The target was a flavodoxin from a bacterium of the Terrabacteria group, possibly one domain of a longer protein. Flavodoxins are small electron carriers that use a flavin cofactor.

Target sequence: MRALVVYESMFGSTRIIAEAIAIGLSTQGVDVEASEVGTTSPRVEDDIDLLVVGAPTHTFTLSRPQTRSAAADQAAAPLVSTGMGLREWLNKLPRGGDMAVAAFDTHADKKVPGSASRAAHRRLRRRGYRAVLPAECFYVAGMQGPLVDGEIDRARTWGAELAITLQQSHGARATG

The binder was a nanobody that began with this sequence: EVQLVESGGGLVQAGGSLRLSCVASGILLSEDDNAWYRQPPGNERDWVATIIDDGTAYADSVKGRFTVSRDNAKNTLYLQMNSLEPEDTATYYCWDDDDDIWGQGTLVTVSS

Folding the sequences together gives this model.
Amino acid sequence: MRALVVYESMFGSTRIIAEAIAIGLSTQGVDVEASEVGTTSPRVEDDIDLLVVGAPTHTFTLSRPQTRSAAADQAAAPLVSTGMGLREWLNKLPRGGDMAVAAFDTHADKKVPGSASRAAHRRLRRRGYRAVLPAECFYVAGMQGPLVDGEIDRARTWGAELAITLQQSHGARATG
Amino acid sequence: EVQLVESGGGLVQAGGSLRLSCVASGILLSEDDNAWYRQPPGNERDWVATIIDDGTAYADSVKGRFTVSRDNAKNTLYLQMNSLEPEDTATYYCWDDDDDIWGQGTLVTVSS
């Protein structure tokens, strides 16, 4: 079973969560790679069983070029993701297939409706993909971090849950 | 072809009200997340309000004065703007998140 974790990250928090999810998947025997969105082809290989996508929340949704530019203007150092965001990457993802999907985000204010993971989850569903679990939010103290205590551990646990859920579904569907 | 067309802007005195409309074609607004943005003269586009299946959200500067709503039968997004202030002067844009599509904008001018 192979998984690909594709992430957009501005200040590093989303990258850390993506890497923790990948560790969680690997503890369940999944062959997993975490890759920055700007360096990852949206033509995902046919042998990927699980695609996990993640991005920071900008207001209520996925980033746009304007919001990425605004983040860059506030940064003391280059952003992790300096090219296209997850929004543009998902727009290029082919429709349909047997690949399962999941979405996560980093979010600073959990009281505001909407999130990057909800937006990504909707885009994946529109393209015909089946989600393994509901979209998940991981919380940061502020725009530039740090991650709220316990969120890295929670991300590892969520990665393991993705693997277990998919392996149970895969075993039930196919015995040959 | 997806299109969003805003209307209802104009000149209004401070304390007044306006209702903006955004008619969509080529998509169903009810299936997407929708938002209103505004661009004050010489400034960037700022988020105003969002309507999602699970609720609505507002920028702090408009909370309590503006109400976003949607009429699915007419495929139309609305922004009811009450207690208008000169600071609300801007071009208002309808936006669909799923297709990343903007309308042409409608100008609102609030005079003191």

The site on the target combined two loop segments, around F60 and P113, with helices bearing the arginines R87, R118, R122, R123 and R126. Residues are numbered sequentially along each chain, without an antibody numbering scheme. All the structures and binding effects described here came from computation rather than experiment.

## Trial 1: I52E

I52E, in the binder's CDR2 loop, was predicted to destabilize the complex severely. The isoleucine had rested against the target's P113 and R118, while the glutamate variant could not be placed reliably. An acid near an arginine looks attractive, but this spot probably depended on nonpolar contact with the proline ring and the arginine's carbon chain.

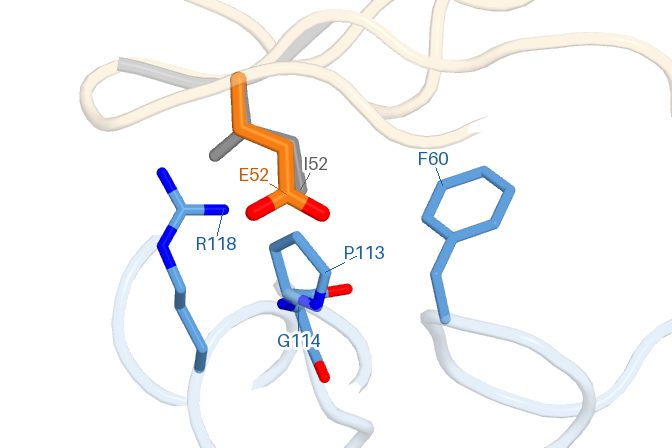
I52E laid onto the earlier design's pose, with the old side chain in gray, the new one in orange, and target residues F60, P113, G114 and R118 in blue. These views use one predicted model apiece and draw its polar contacts as dashes; the description keeps to bonds found in a majority of the models.

## Trial 2: D53L

Next door in CDR2, D53L left the predicted stability about the same. The aspartate had only grazed the target's R118 and R122, and the leucine found no lasting partner, so there was apparently little to lose. A few contacts appeared elsewhere, but the starting design remained the best so far.

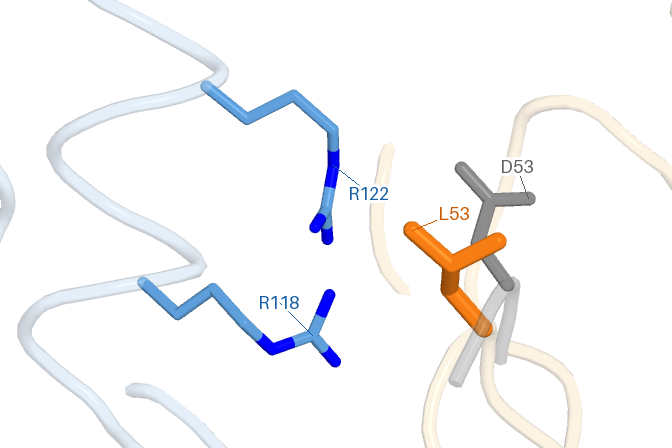
D53L beside the target's R118 and R122.

## Trial 3: T50I

The CDR2 substitution T50I was predicted to stabilize the complex and was carried forward. Both side chains lay against the target's F60. Isoleucine branches like threonine but is a little larger and has no hydroxyl, which probably made it a better neighbor for the aromatic ring. Salt bridges also formed elsewhere, from the binder's D32 and D97 to the target's R122, and from the binder's D98 to R123.

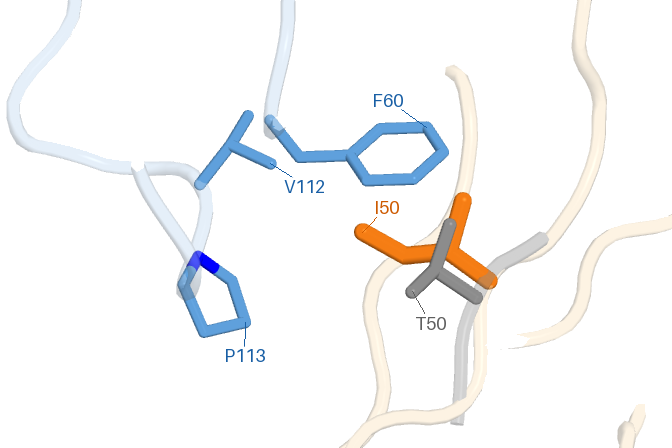
T50I with the target's F60, V112 and P113.

## Trial 4: W95F and D97W

A large predicted destabilization followed when W95F and D97W were made together in CDR3. W95 had leaned on the target's F60 and R64. D97 had made a hydrogen bond to the target's T61, backbone hydrogen bonds with R87 and R123, and salt bridges with R87 and R122. The variant had no dependable binding geometry. Putting a bulky, uncharged ring into that polar network was a plausible cause, although the smaller ring at position 95 may have shared the blame.

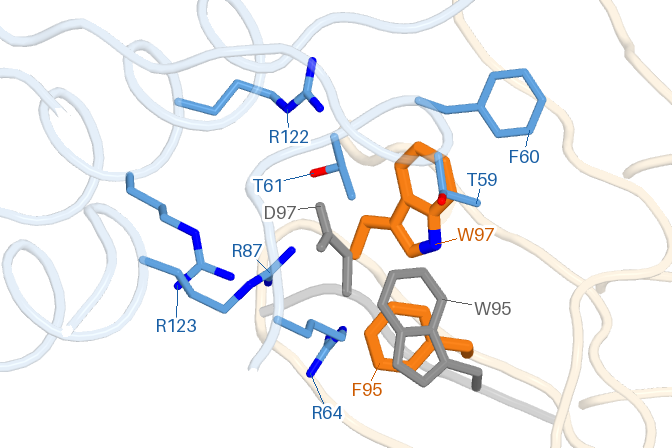
W95F and D97W among target residues including F60, T61, R64 and R87.

## Trial 5: D97P

On its own, D97P was predicted to destabilize the complex sharply. No trustworthy arrangement of the two proteins emerged, so there were no new contacts to inspect. Proline lacks the charge that had paired with the target's R87 and R122, and it also restricts the backbone and removes its amide hydrogen. Any of these could have upset CDR3.

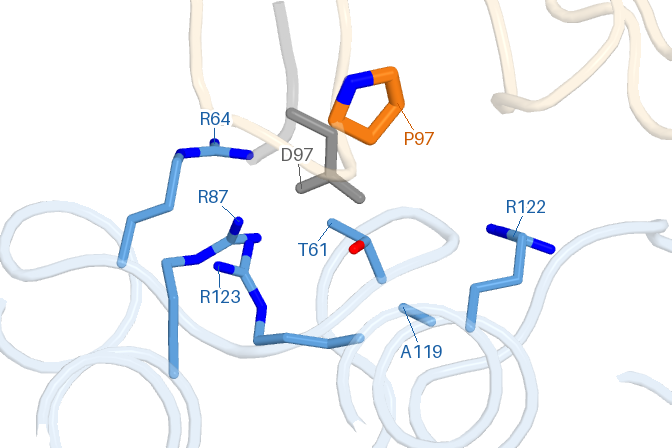
D97P near the target's T61, R87, R122 and R123.

## Trial 6: E31D

Shortening a CDR1 side chain with E31D made no appreciable difference to predicted stability. The glutamate had formed a backbone hydrogen bond with the target's R126, whereas the aspartate just brushed R122. Keeping a negative charge near these arginines may have been enough. The best design so far still carried only T50I.

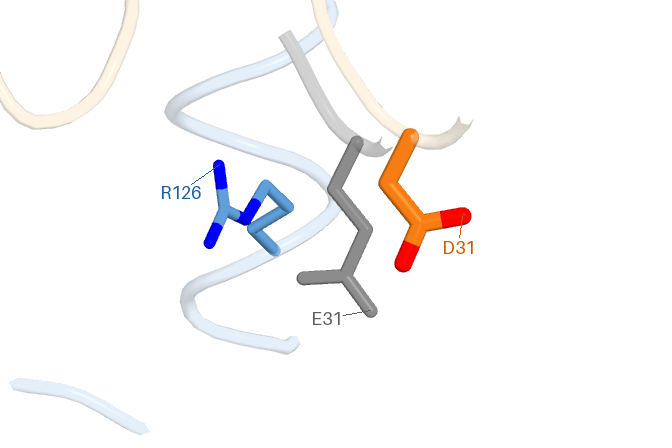
E31D next to the target's R126.

## Trial 7: E31D and A57G

Combined with A57G in CDR2, E31D was predicted to stabilize the complex, and both substitutions were kept. This time D31 preserved the backbone hydrogen bond with the target's R126. A57 had sat against the target's P113, which glycine hardly reached. Meanwhile the binder's Y37 and W47 gained contact with the target's F60, and its I50 with V112, although its D98 lost a salt bridge to R123.

Since E31D alone had been neutral, the gain pointed to A57G or to the combination. Removing a methyl group may have let the neighboring side chains settle more closely onto the target's loops.

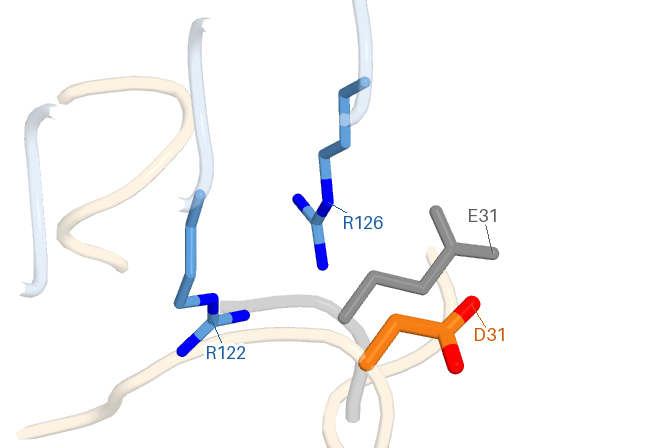
E31D with the target's R122 and R126.

## Trial 8: D98T

In CDR3, D98T was predicted to destabilize the complex. The aspartate had formed salt bridges with the target's R122 and R126. Threonine still touched both and made a backbone hydrogen bond with R123, but it could not offset their charge, which probably explained the setback. The binder's W95 also lost contact with the target's R64, while its D100 gained a salt bridge there.

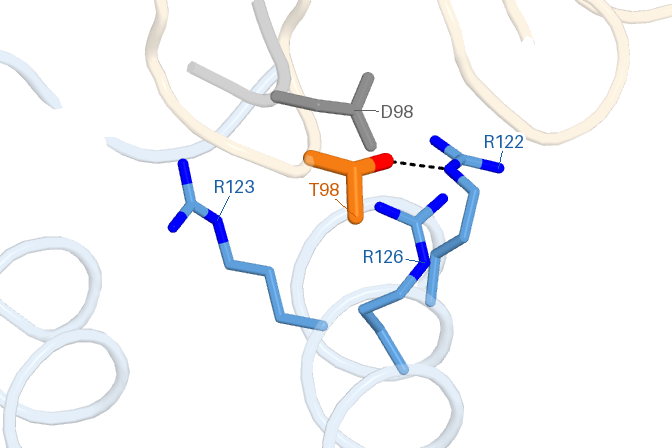
D98T alongside the target's R122, R123 and R126.

## Trial 9: D53S

The complex was predicted to be about as stable with D53S as without it, and the substitution was not adopted. In the best design so far, D53 formed a salt bridge with the target's R118, a residue that serine scarcely reached. That bridge may have been worth little, or new contacts may have compensated, including a backbone hydrogen bond between the binder's R45 and the target's Q66.

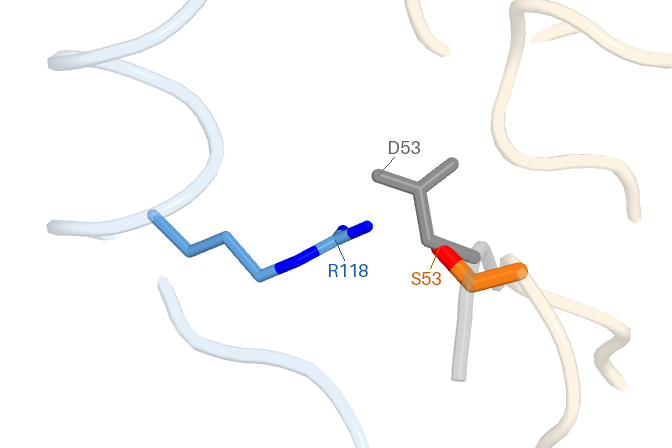
D53S beside the target's R118.

## Trial 10: I52Q and G55A

Together, the CDR2 substitutions I52Q and G55A were predicted to destabilize the complex. The local contacts did not explain why: Q52 stayed against the target's P113 and R118 and added a hydrogen bond to the backbone of G114, while A55 met P113 more fully than glycine had. Farther off, the binder's D33 lost its salt bridge with the target's R122. A penalty for polarity at position 52 would fit the I52E result, but losing glycine's flexibility could also have mattered.

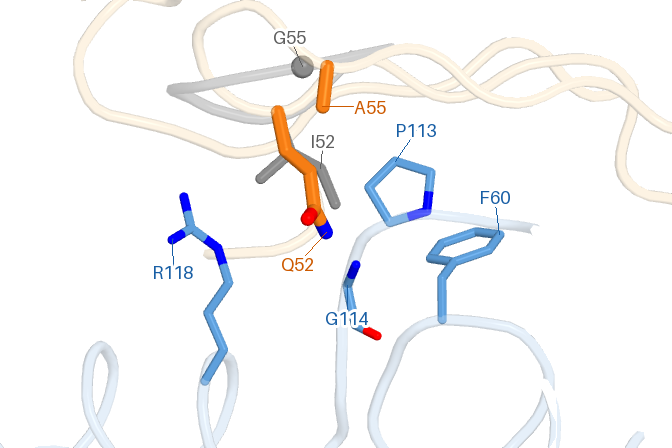
I52Q and G55A with the target's F60, P113, G114 and R118.

## Trial 11: I50D

Predicted stability fell steeply with I50D. By now the isoleucine nestled against the target's F60, V112 and P113, and the aspartate variant found no convincing placement. Burying a carboxylate among those nonpolar side chains would strip away its water without supplying a partner, a likely reason for the loss.

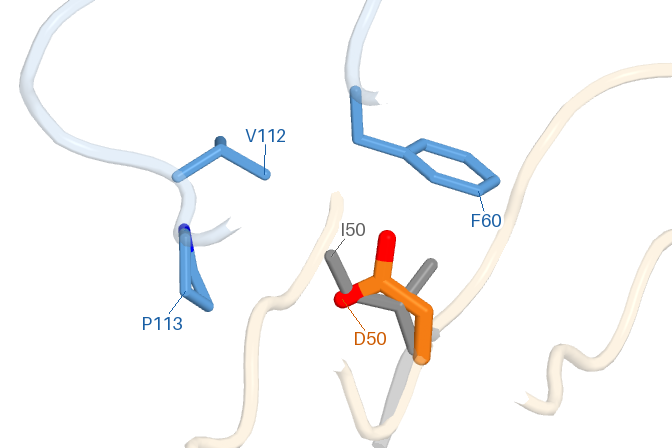
I50D laid onto the earlier design's pose, with the target's F60, V112 and P113.

## Trial 12: L29I

L29I, in CDR1, was predicted to stabilize the complex and became part of the best design so far. Neither side chain made sustained contact with the target, so any effect was presumably indirect, perhaps through the shape of the loop. Elsewhere, the binder's A35, R45 and D98 gained contacts with the target's F60, Q66 and R126, respectively. Its W95 lost contact with F60, and its D97 lost a salt bridge with R123.

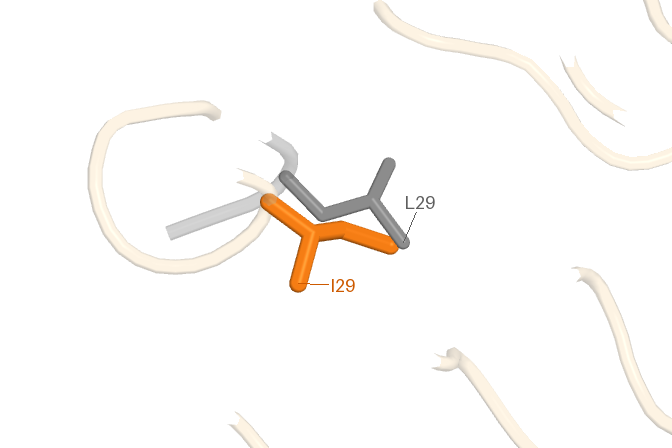
L29I, with no target residue close enough to be drawn.

## Trial 13: D97Q

Exchanging an acid for an amide through D97Q was predicted to destabilize the complex greatly. The aspartate had touched the target's F60 and T61, with hydrogen bonds to T61, R87 and R123 and a salt bridge to R87. Glutamine merely rested on T61, and the binder's D31, A35 and R45 lost contacts too. Along with the earlier substitutions here, this suggested that a short, negatively charged side chain helped anchor the wider interface.

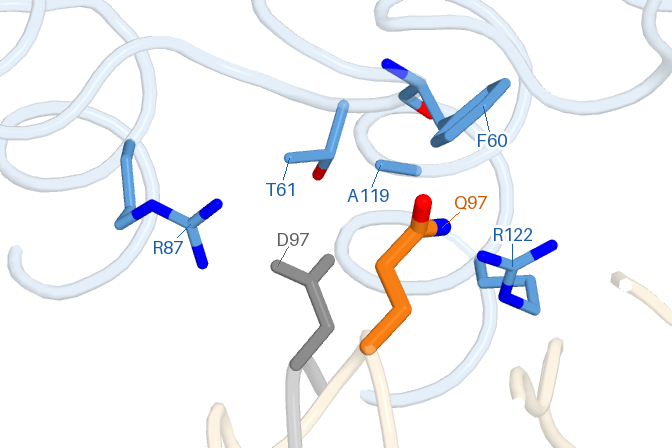
D97Q among the target's F60, T61, R87, A119 and R122.

## Trial 14: D32E and D33E

Lengthening two CDR1 acids with D32E and D33E was predicted to destabilize the complex. Their salt bridges survived, from position 32 to the target's R126 and from position 33 to R118 and R122, and E33 also lay against both its partners. However, the binder's I50 lost contact with the target's V112. The longer chains may have nudged the binder aside or cost more to hold still, but neither substitution was tested alone.

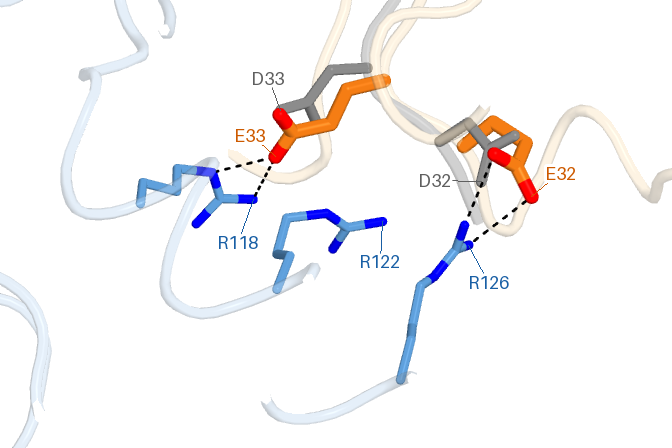
D32E and D33E with the target's R118, R122 and R126.

## Trial 15: D32S and T56Y

Pairing D32S in CDR1 with T56Y in CDR2 lowered the predicted stability of the complex. Serine gave up the salt bridge with the target's R126, while tyrosine, like threonine before it, only skimmed the target's P113. CDR3 gained some contacts, but the binder's D31, A35 and I50 lost others. The missing charge was a reasonable suspect, though its effect could not be separated from the tyrosine's.

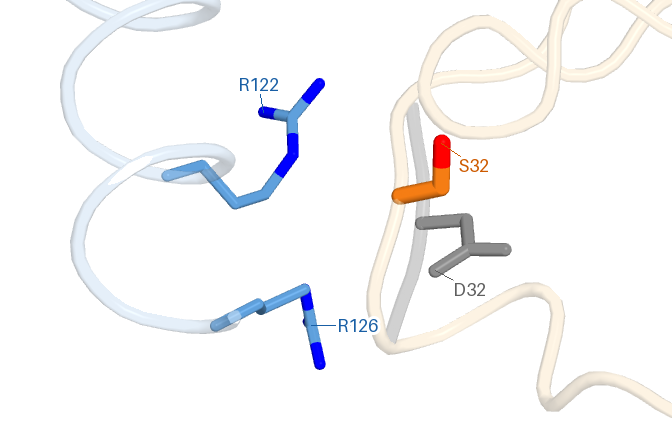
D32S near the target's R122 and R126.

## Trial 16: I50W

I50W was predicted to destabilize the complex heavily. Where isoleucine had fitted against the target's F60, V112 and P113, tryptophan yielded no reliable bound structure. Its double ring was probably too large for the space, however well its hydrophobic character suited those neighbors.

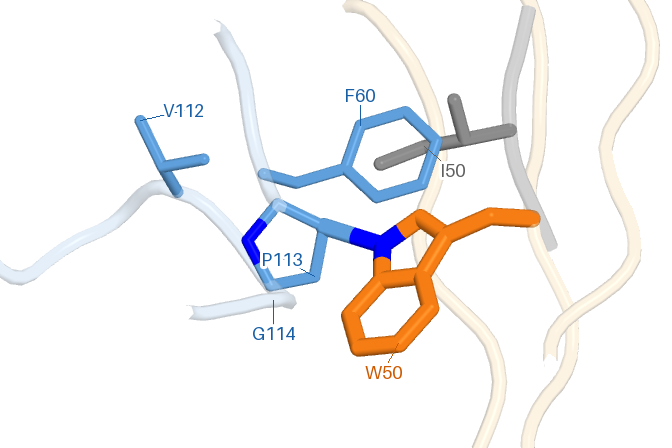
I50W with the target's F60, V112, P113 and G114.

## What this target wants from a binder

The best design overall came from trial 12 and carried L29I, E31D, T50I and A57G. It was predicted to form a far more stable complex than the starting design, with a confidently modelled interface.

Final sequence: EVQLVESGGGLVQAGGSLRLSCVASGILISDDDNAWYRQPPGNERDWVAIIIDDGTGYADSVKGRFTVSRDNAKNTLYLQMNSLEPEDTATYYCWDDDDDIWGQGTLVTVSS

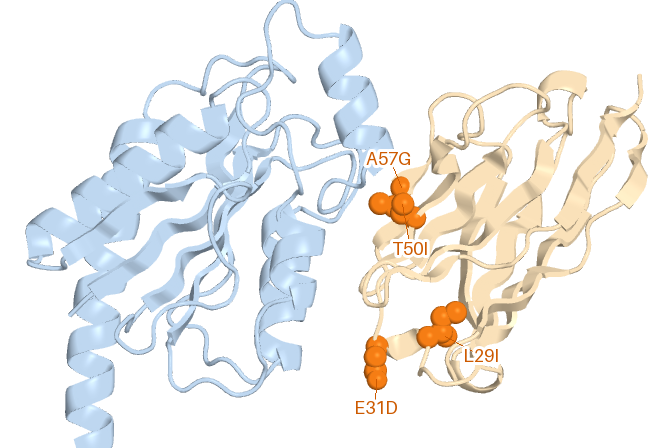
The whole final complex, with the target in pale blue, the binder in pale orange and the side chains that differ from the start as orange spheres.

Against the target's F60, V112 and P113, the predictions favored medium-sized nonpolar side chains. Isoleucine did best of those tried at binder positions 50 and 52, with A35 and W47 adding contact nearby. Glycine at 57, alongside D31, and isoleucine at 29 seemed to help indirectly.

Against the target's arginines, the predictions favored aspartates, most clearly at binder position 97, then at 98, and more tentatively at 32 and 33. The binder's D100 also paired with the target's R87 and R123, and its W95 and W102 lay against R64. Binder position 53 tolerated both leucine and serine.

The changes to avoid, by these predictions, were an acid at binder position 50 or 52, a very bulky ring at 50, and the loss of aspartate at 97 or 98.